# Antibody designs against a Clostridioides helix-turn-helix regulator

The target was a helix-turn-helix transcriptional regulator from Clostridioides, possibly a single domain of it.

Target sequence: MLKQARKNKNLTQKQLSKIANISQSYISRLEQDIFINSPTIRQIISLSKALDISAYKLSNYFINKENAYNKKR

Starting antibody Fv, numbered sequentially along each chain: VH: EVQLQQSGAELVKPGASVKLSCKASGYTFTDRYYYWVKQRPGQGPEWIGEIDPRDDKIKFNEKFKSKATLTVDKSSSTAYIQLSSLTSEDSAVYYCSSGKLGGMPLSSDLYWGQGTTLTVSS VL: DVVMTQTPKFLLVSAGDRVTITCKASQSIFKKLAWYQQKPGQSPKLLIYYAVLRATGVPDRFTGSGYGTDFTFTISAVQAEDLAVYFCQQGDSYPITFGGGTKLEIK

Co-folded model of the target and the binder:
């Protein structure tokens, strides 16, 4: 979801980092298919504004990833 | 190479209508939005509106909603603006512009035509 | 409509000077702001988008910053070829709106 939204805007990870004020390495981690950790609500809002995507859909995406990870434990 | 070639300068009388053209080349016409911008000398530009050639969906600046009509012709890869009931306040340079996203762009991939000068004089 | 208030309206500077131009938006636009250069007799040229990103081929001396309502455009060392009108554009809300412009002249 996040990687495709960034590509749809023709943005590199470095460019998105500048727009959202989130480190490029953390953006790379958030774009991975596997669960590593969840962004803060502030970071979700910044990413949603930068990428013109619903903050609700982005929040739900990360909630589902964390729930799926917790069930496999 | 992407180009937007606009029609030549127009001299028209008050009350008339005029149709200005913007011919796109160097890419698939329907892959982009087409924007229109009015600029009077010594003033900032004014966004008139945009048209999506895929579905003919238009968004207007309300100031221009009754003044301007935006159309496209896919077979000739040309965008048009028609201006009606012309007054001296319509005298300006009219630019067409094109980009991949609505709202004139948050993207480096924006192209501009050379502009068409419209003079409304009695 | 989002009103873009651009200052100053005119600058007369010497080559090598640092130039600063500002735009204020009447409501928050996040970073959805562009800066354009328009040389005499030419169409506008995009310099900066998303408030901070340089367009392809734009020299490093042109920079942008800001978020929310307050935005700054800077030319670090003005060159003679920078004689132009500069203006901002917000891309957050329809209708799209522009600043009034800043005419830059070099002594």

All structures were computer models, and every effect on binding was predicted from them rather than measured.

## Light-chain CDR-L2 and its surroundings

The first design swapped light-chain tyrosine 49 to tryptophan and tyrosine 50 to phenylalanine. It ranked higher than the start. At framework position 49, tyrosine had only grazed target Gln15, whereas the larger tryptophan packed against target Leu11 and Gln15. In CDR-L2, Phe50 still lay against target Ile19 but, lacking a hydroxyl, gave up the hydrogen bond to the target's Ala50 backbone. Heavy-chain Leu101 also gained contact with target Lys9. Broader packing may have outweighed the lost bond, though neither swap was tested alone. Both were carried forward.

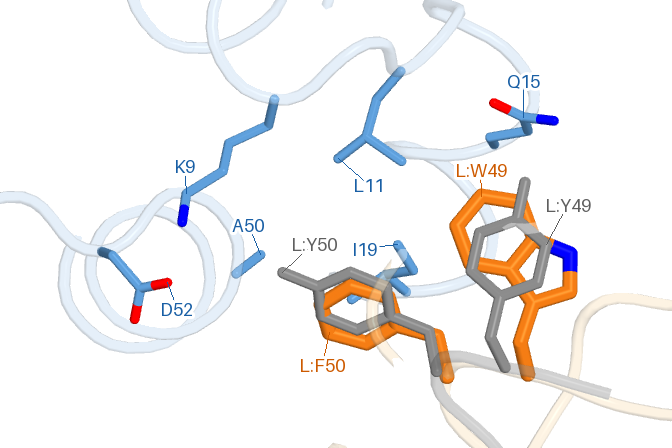
Light-chain tyrosine 49 to tryptophan and tyrosine 50 to phenylalanine near target Leu11, Gln15, Ile19 and Ala50, with old side chains gray, new ones orange and target residues blue. Dashes in these pictures mark polar contacts in a single prediction; some don't hold up in repeat predictions, and the text doesn't count them.

Swapping heavy-chain leucine 101 to asparagine and light-chain glycine 91 to alanine left the ranking about level with the best design so far. In CDR-H3, Leu101 had rested on target Lys9, while Asn101 found no steady partner. Position 91, in CDR-L3, made no lasting target contact with either residue. The leucine's packing therefore seemed dispensable, but neither swap was kept.

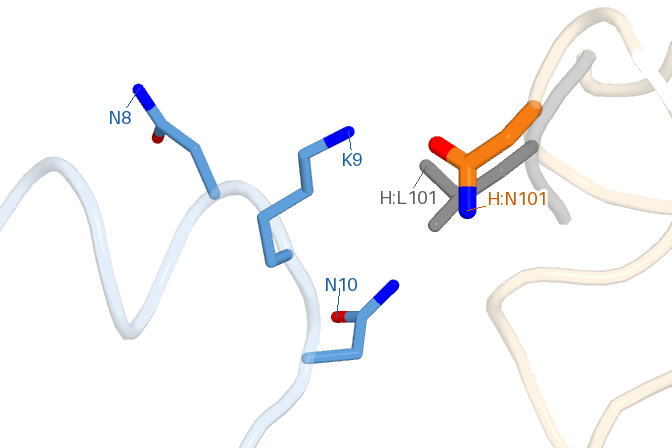
Heavy-chain leucine 101 to asparagine beside target Asn8, Lys9 and Asn10.

With light-chain phenylalanine 50 changed to leucine and leucine 53 to phenylalanine, the modelled interface deteriorated sharply. Phe50 had packed on target Ile19, and Leu53 on Gln15, Lys18 and Ile19 of the same helix. The variant had no reliable placement, so its contacts could not be read. Since the swaps merely exchanged hydrophobic side chains, shape probably mattered here as well as hydrophobicity. Both were discarded.

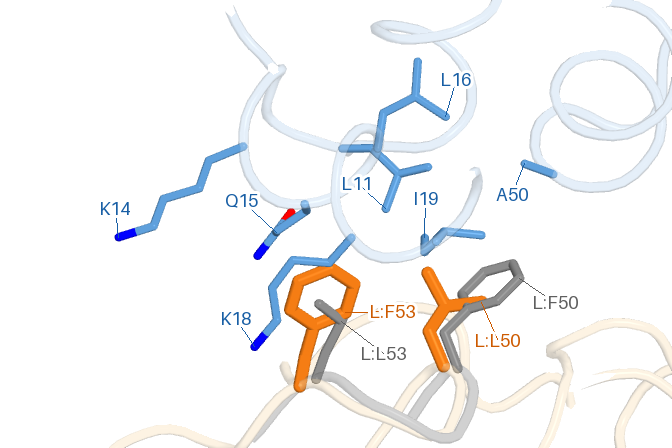
Light-chain phenylalanine 50 to leucine and leucine 53 to phenylalanine, laid onto the earlier pose near target Gln15, Lys18 and Ile19.

The next design took light-chain phenylalanine 50 to tyrosine and leucine 53 to lysine. It ranked far lower than the best design so far, with no dependable pose, and was dropped. Tyr50 had been accommodated in the starting design, albeit beside Tyr49, which made Lys53 the likelier cause. It would have brought a positive charge close to target Lys18, where leucine had covered the nonpolar Ile19.

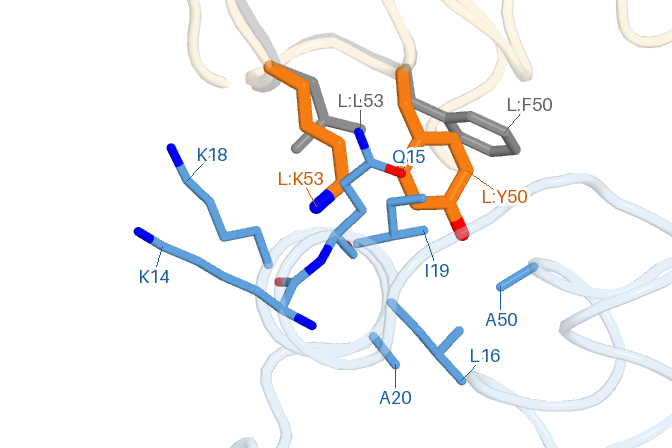
Light-chain phenylalanine 50 to tyrosine and leucine 53 to lysine, overlaid on the earlier pose near target Gln15, Lys18, Ile19 and Ala50.

## CDR-H3 and the light-chain loops

Heavy-chain leucine 106 to isoleucine, paired with light-chain phenylalanine 30 to isoleucine, made the modelled interface much worse. Leu106 in CDR-H3 had only brushed target Asp52, but Phe30 in CDR-L1 had bridged two target helices, touching Ile19 on one and Lys49 and Ala50 on the other. No convincing pose remained. Isoleucine may have been too short to replace the ring, although the heavy-chain swap could also have contributed. Neither was retained.

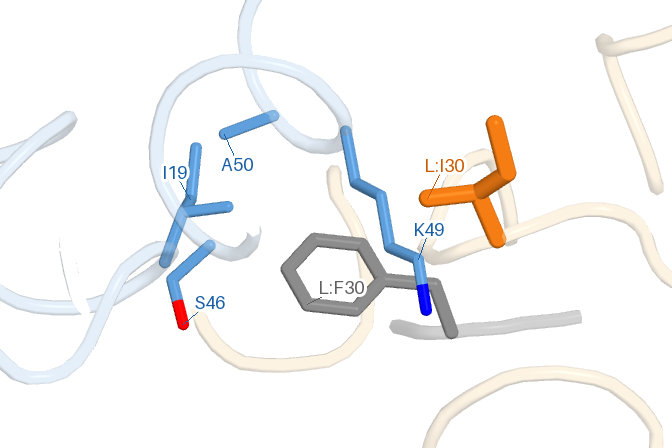
Light-chain phenylalanine 30 to isoleucine near target Ile19, Ser46, Lys49 and Ala50.

When heavy-chain leucine 101 was swapped to asparagine and light-chain valine 52 to leucine, the ranking hardly moved. Asn101 traded the leucine's packing on target Lys9 for glancing contact with Asn8 and Lys9. In CDR-L2, Leu52 lay on target Lys18 as valine had, suggesting that either could cover the lysine's hydrocarbon stem. The best design so far stayed unchanged.

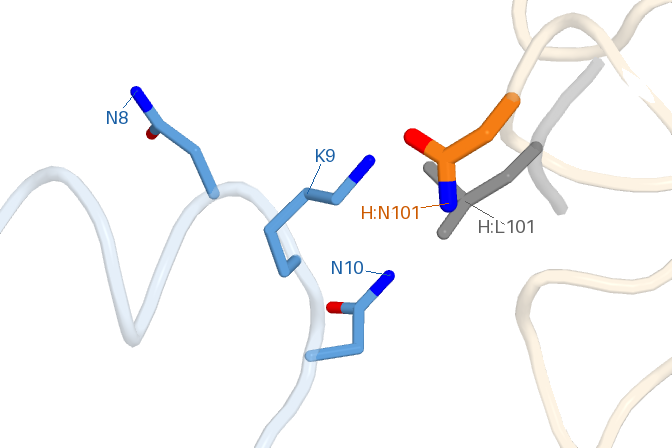
Heavy-chain leucine 101 to asparagine next to target Asn8, Lys9 and Asn10.

Another design combined heavy-chain leucine 101 to asparagine with heavy-chain glycine 102 to proline. The modelled interface neither improved nor deteriorated appreciably. Asn101 skimmed target Asn8, Lys9 and Asn10 in place of the earlier packing, and position 102 had no steady target contact before or after. Proline restricts a loop's backbone, but any stiffening brought no evident benefit, and the pair was set aside.

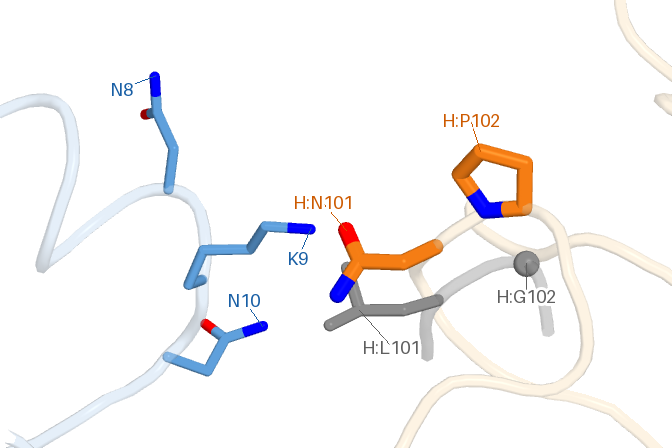
Heavy-chain leucine 101 to asparagine and glycine 102 to proline near target Asn8, Lys9 and Asn10.

Heavy-chain proline 105 to glycine and light-chain glycine 91 to alanine together ranked higher than the best design so far. Neither position, in CDR-H3 and CDR-L3 respectively, touched the target steadily in either form, so contacts did not explain the gain. Glycine frees a backbone and alanine narrows its options, so an indirect effect on loop shape was possible. Both swaps were carried forward.

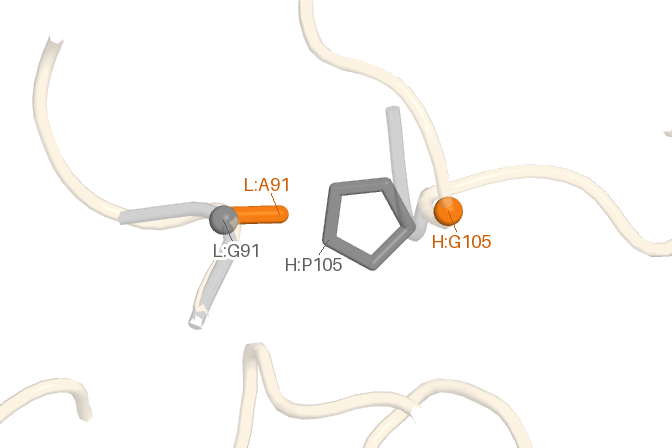
Heavy-chain proline 105 to glycine and light-chain glycine 91 to alanine, with no target residue near enough to draw.

## The light-chain patch around target Ile19

One design swapped heavy-chain leucine 101 to glutamine, along with light-chain phenylalanine 30 to glutamine, phenylalanine 50 to isoleucine and leucine 53 to asparagine. It fell far below the best design so far and was discarded. Leu101 had touched target Lys9, while the replaced light-chain residues had all packed on target Ile19. The variant could not be placed with confidence, plausibly because polar amides and a smaller aliphatic side chain made a poor cover for that isoleucine.

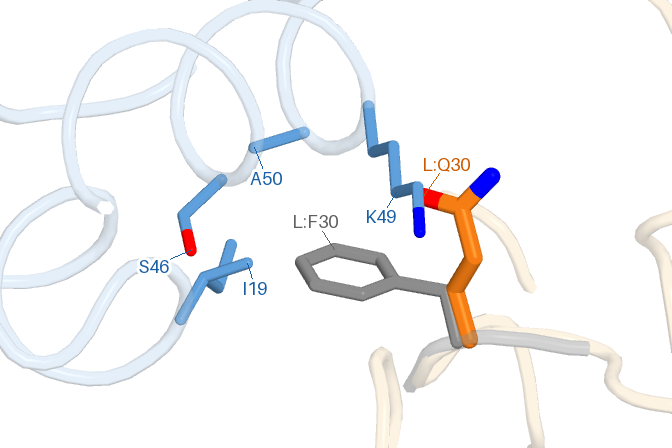
Light-chain phenylalanine 30 to glutamine, set onto the earlier pose near target Ile19, Lys49 and Ala50.

Heavy-chain leucine 101 to serine was then combined with light-chain lysine 31 to asparagine, phenylalanine 50 to methionine and leucine 53 to isoleucine. The modelled interface deteriorated severely. In the best design so far, Lys31 of CDR-L1 had packed on target Ile19 and hydrogen-bonded to the backbone of Lys18 and Ile19. Carbonyls at a helix end suit an amino group, and asparagine may have been too short to reach them. Methionine and isoleucine also reshaped the hydrophobic patch, so the loss of a credible pose had no single clear cause. None of the swaps was kept.

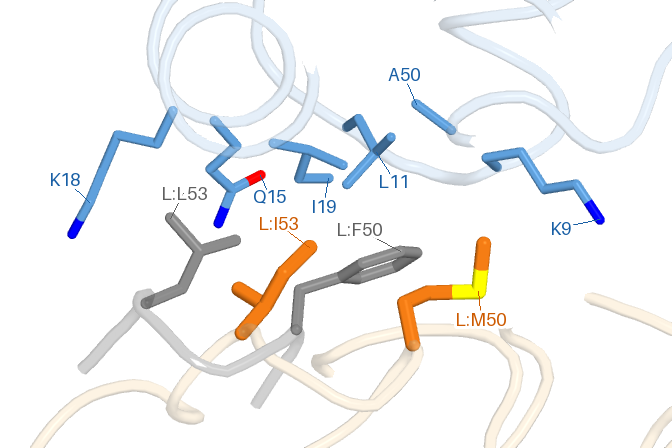
Light-chain phenylalanine 50 to methionine and leucine 53 to isoleucine near target Gln15, Lys18, Ile19 and Ala50.

A design with light-chain phenylalanine 30 to threonine and lysine 31 to methionine ranked much lower and was dropped. Its position on the target was uncertain. Threonine offered little of the surface that the ring had spread over target Ile19, Lys49 and Ala50. Methionine roughly matched lysine's length but could not donate its hydrogen bonds to the target backbone. Either loss might have been responsible.

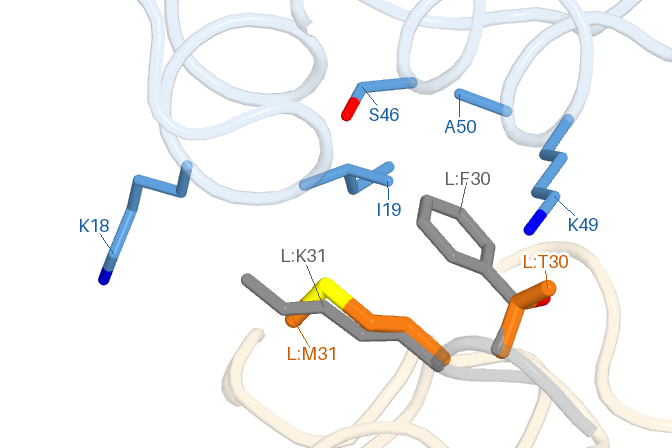
Light-chain phenylalanine 30 to threonine and lysine 31 to methionine, superimposed on the earlier pose near target Lys18, Ile19, Lys49 and Ala50.

The swaps that followed were heavy-chain leucine 101 to threonine and light-chain phenylalanine 30 to valine, lysine 32 to arginine and valine 52 to tyrosine. The ranking dropped steeply. Lys32 in CDR-L1 had formed a salt bridge with target Asp52 and a hydrogen bond to the target's Lys49 backbone. Arginine kept the charge but changed its geometry, valine removed the bridging ring, and tyrosine added bulk beside target Lys18. With no trustworthy pose, these effects could not be separated, and the design was set aside.

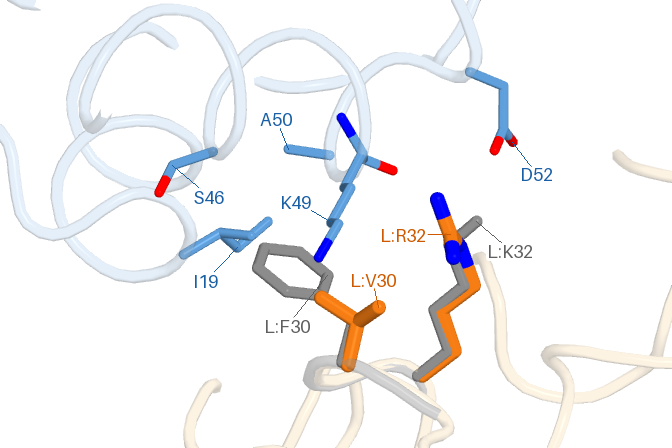
Light-chain phenylalanine 30 to valine and lysine 32 to arginine, laid onto the earlier pose near target Ile19, Lys49, Ala50 and Asp52.

Changing light-chain tryptophan 49 to aspartate, phenylalanine 50 to alanine, valine 52 to glycine and leucine 53 to tyrosine left the modelled interface far poorer. The original side chains had together covered target Leu11, Gln15, Lys18 and Ile19. The swaps stripped away much of that nonpolar surface and put a charge where tryptophan had met Leu11, which probably explained why no clear pose emerged. The best design so far stood.

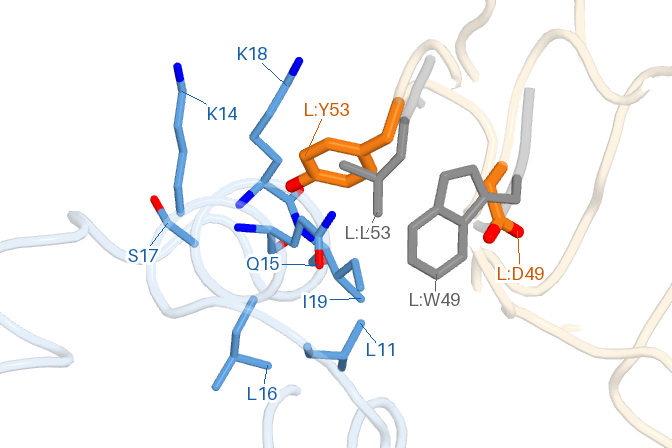
Light-chain tryptophan 49 to aspartate and leucine 53 to tyrosine, overlaid on the earlier pose near target Leu11, Gln15, Lys18 and Ile19.

## The heavy-chain edge near target Lys9 and Asn10

Heavy-chain arginine 32 to tyrosine, arginine 54 to lysine and leucine 101 to asparagine came together with light-chain valine 52 to leucine. The modelled interface improved over the best design so far. Instead of packing on target Lys9, Asn101 hydrogen-bonded to its backbone and to target Asn10, a good use of an amide beside a polar loop. Leu52 kept the contact with target Lys18, while positions 32 in CDR-H1 and 54 in CDR-H2 had no steady target contact before or after.

Asn101 and Leu52 had earlier made little difference as a pair. The arginine swaps, or the Gly105 and Ala91 adopted since, may have helped position the asparagine, but no variant isolated this. All four swaps were carried forward.

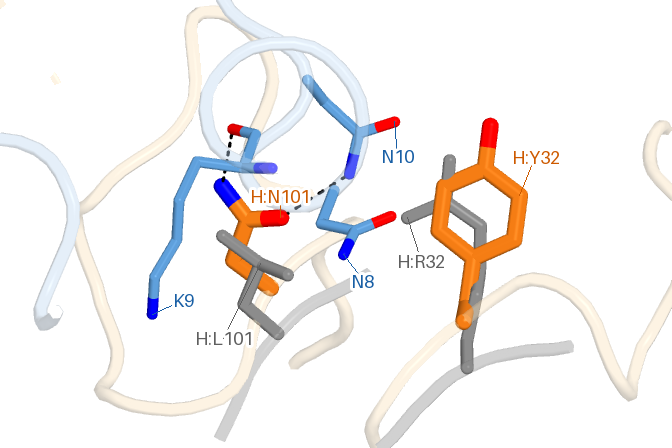
Heavy-chain leucine 101 to asparagine and arginine 32 to tyrosine, shown with target Asn8, Lys9 and Asn10.

Heavy-chain asparagine 101 to phenylalanine, with light-chain phenylalanine 30 to leucine, lysine 31 to arginine and leucine 52 to isoleucine, ranked far lower. No reliable pose was found. Phe101 could not reproduce the amide's hydrogen bonds to target Lys9 and Asn10, and even conservative light-chain swaps may have disturbed the fit around target Lys18 and Ile19. None was kept.

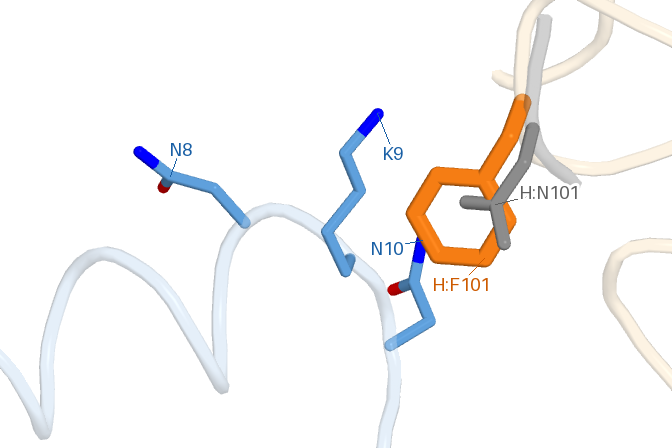
Heavy-chain asparagine 101 to phenylalanine, set onto the earlier pose near target Asn8, Lys9 and Asn10.

## The whole interface

The best design overall carried heavy-chain Tyr32, Lys54, Asn101 and Gly105, with light-chain Trp49, Phe50, Leu52 and Ala91. It ranked far higher than the start, and its interface was predicted with moderate confidence.

Final sequence: VH: EVQLQQSGAELVKPGASVKLSCKASGYTFTDYYYYWVKQRPGQGPEWIGEIDPKDDKIKFNEKFKSKATLTVDKSSSTAYIQLSSLTSEDSAVYYCSSGKNGGMGLSSDLYWGQGTTLTVSS VL: DVVMTQTPKFLLVSAGDRVTITCKASQSIFKKLAWYQQKPGQSPKLLIWFALLRATGVPDRFTGSGYGTDFTFTISAVQAEDLAVYFCQQADSYPITFGGGTKLEIK

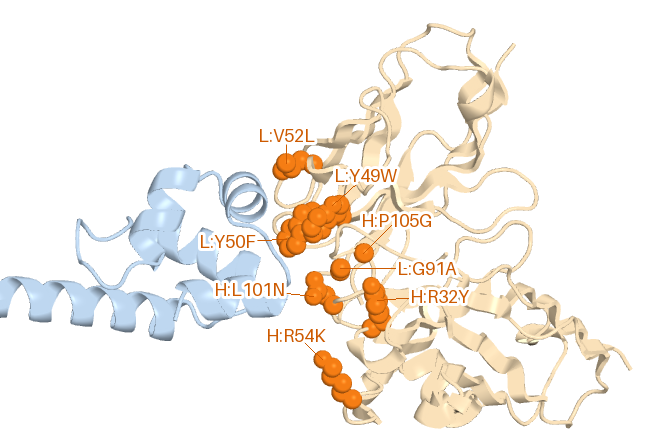
The final complex, with the target pale blue, the antibody pale orange and the side chains that differ from the start as orange spheres.

The predictions favored a closely fitted light-chain cover over target Ile19, made of aromatic rings at positions 30 and 50 and leucine at 53. Light-chain Trp49 extended it to target Leu11 and Gln15, and valine or leucine at 52 suited target Lys18. Light-chain Lys31 and Lys32 supplied hydrogen bonds to the target backbone, with Lys32 also pairing with target Asp52. Heavy-chain position 101 was more tolerant, and asparagine there hydrogen-bonded to target Lys9 and Asn10 only in the best design's setting.

The predictions argued against replacing light-chain Phe30, Lys31 or Leu53, or losing the ring at position 50. Every design that did so ranked far lower, though always with other swaps present. Smaller, polar or differently shaped side chains around target Ile19 were the changes to avoid.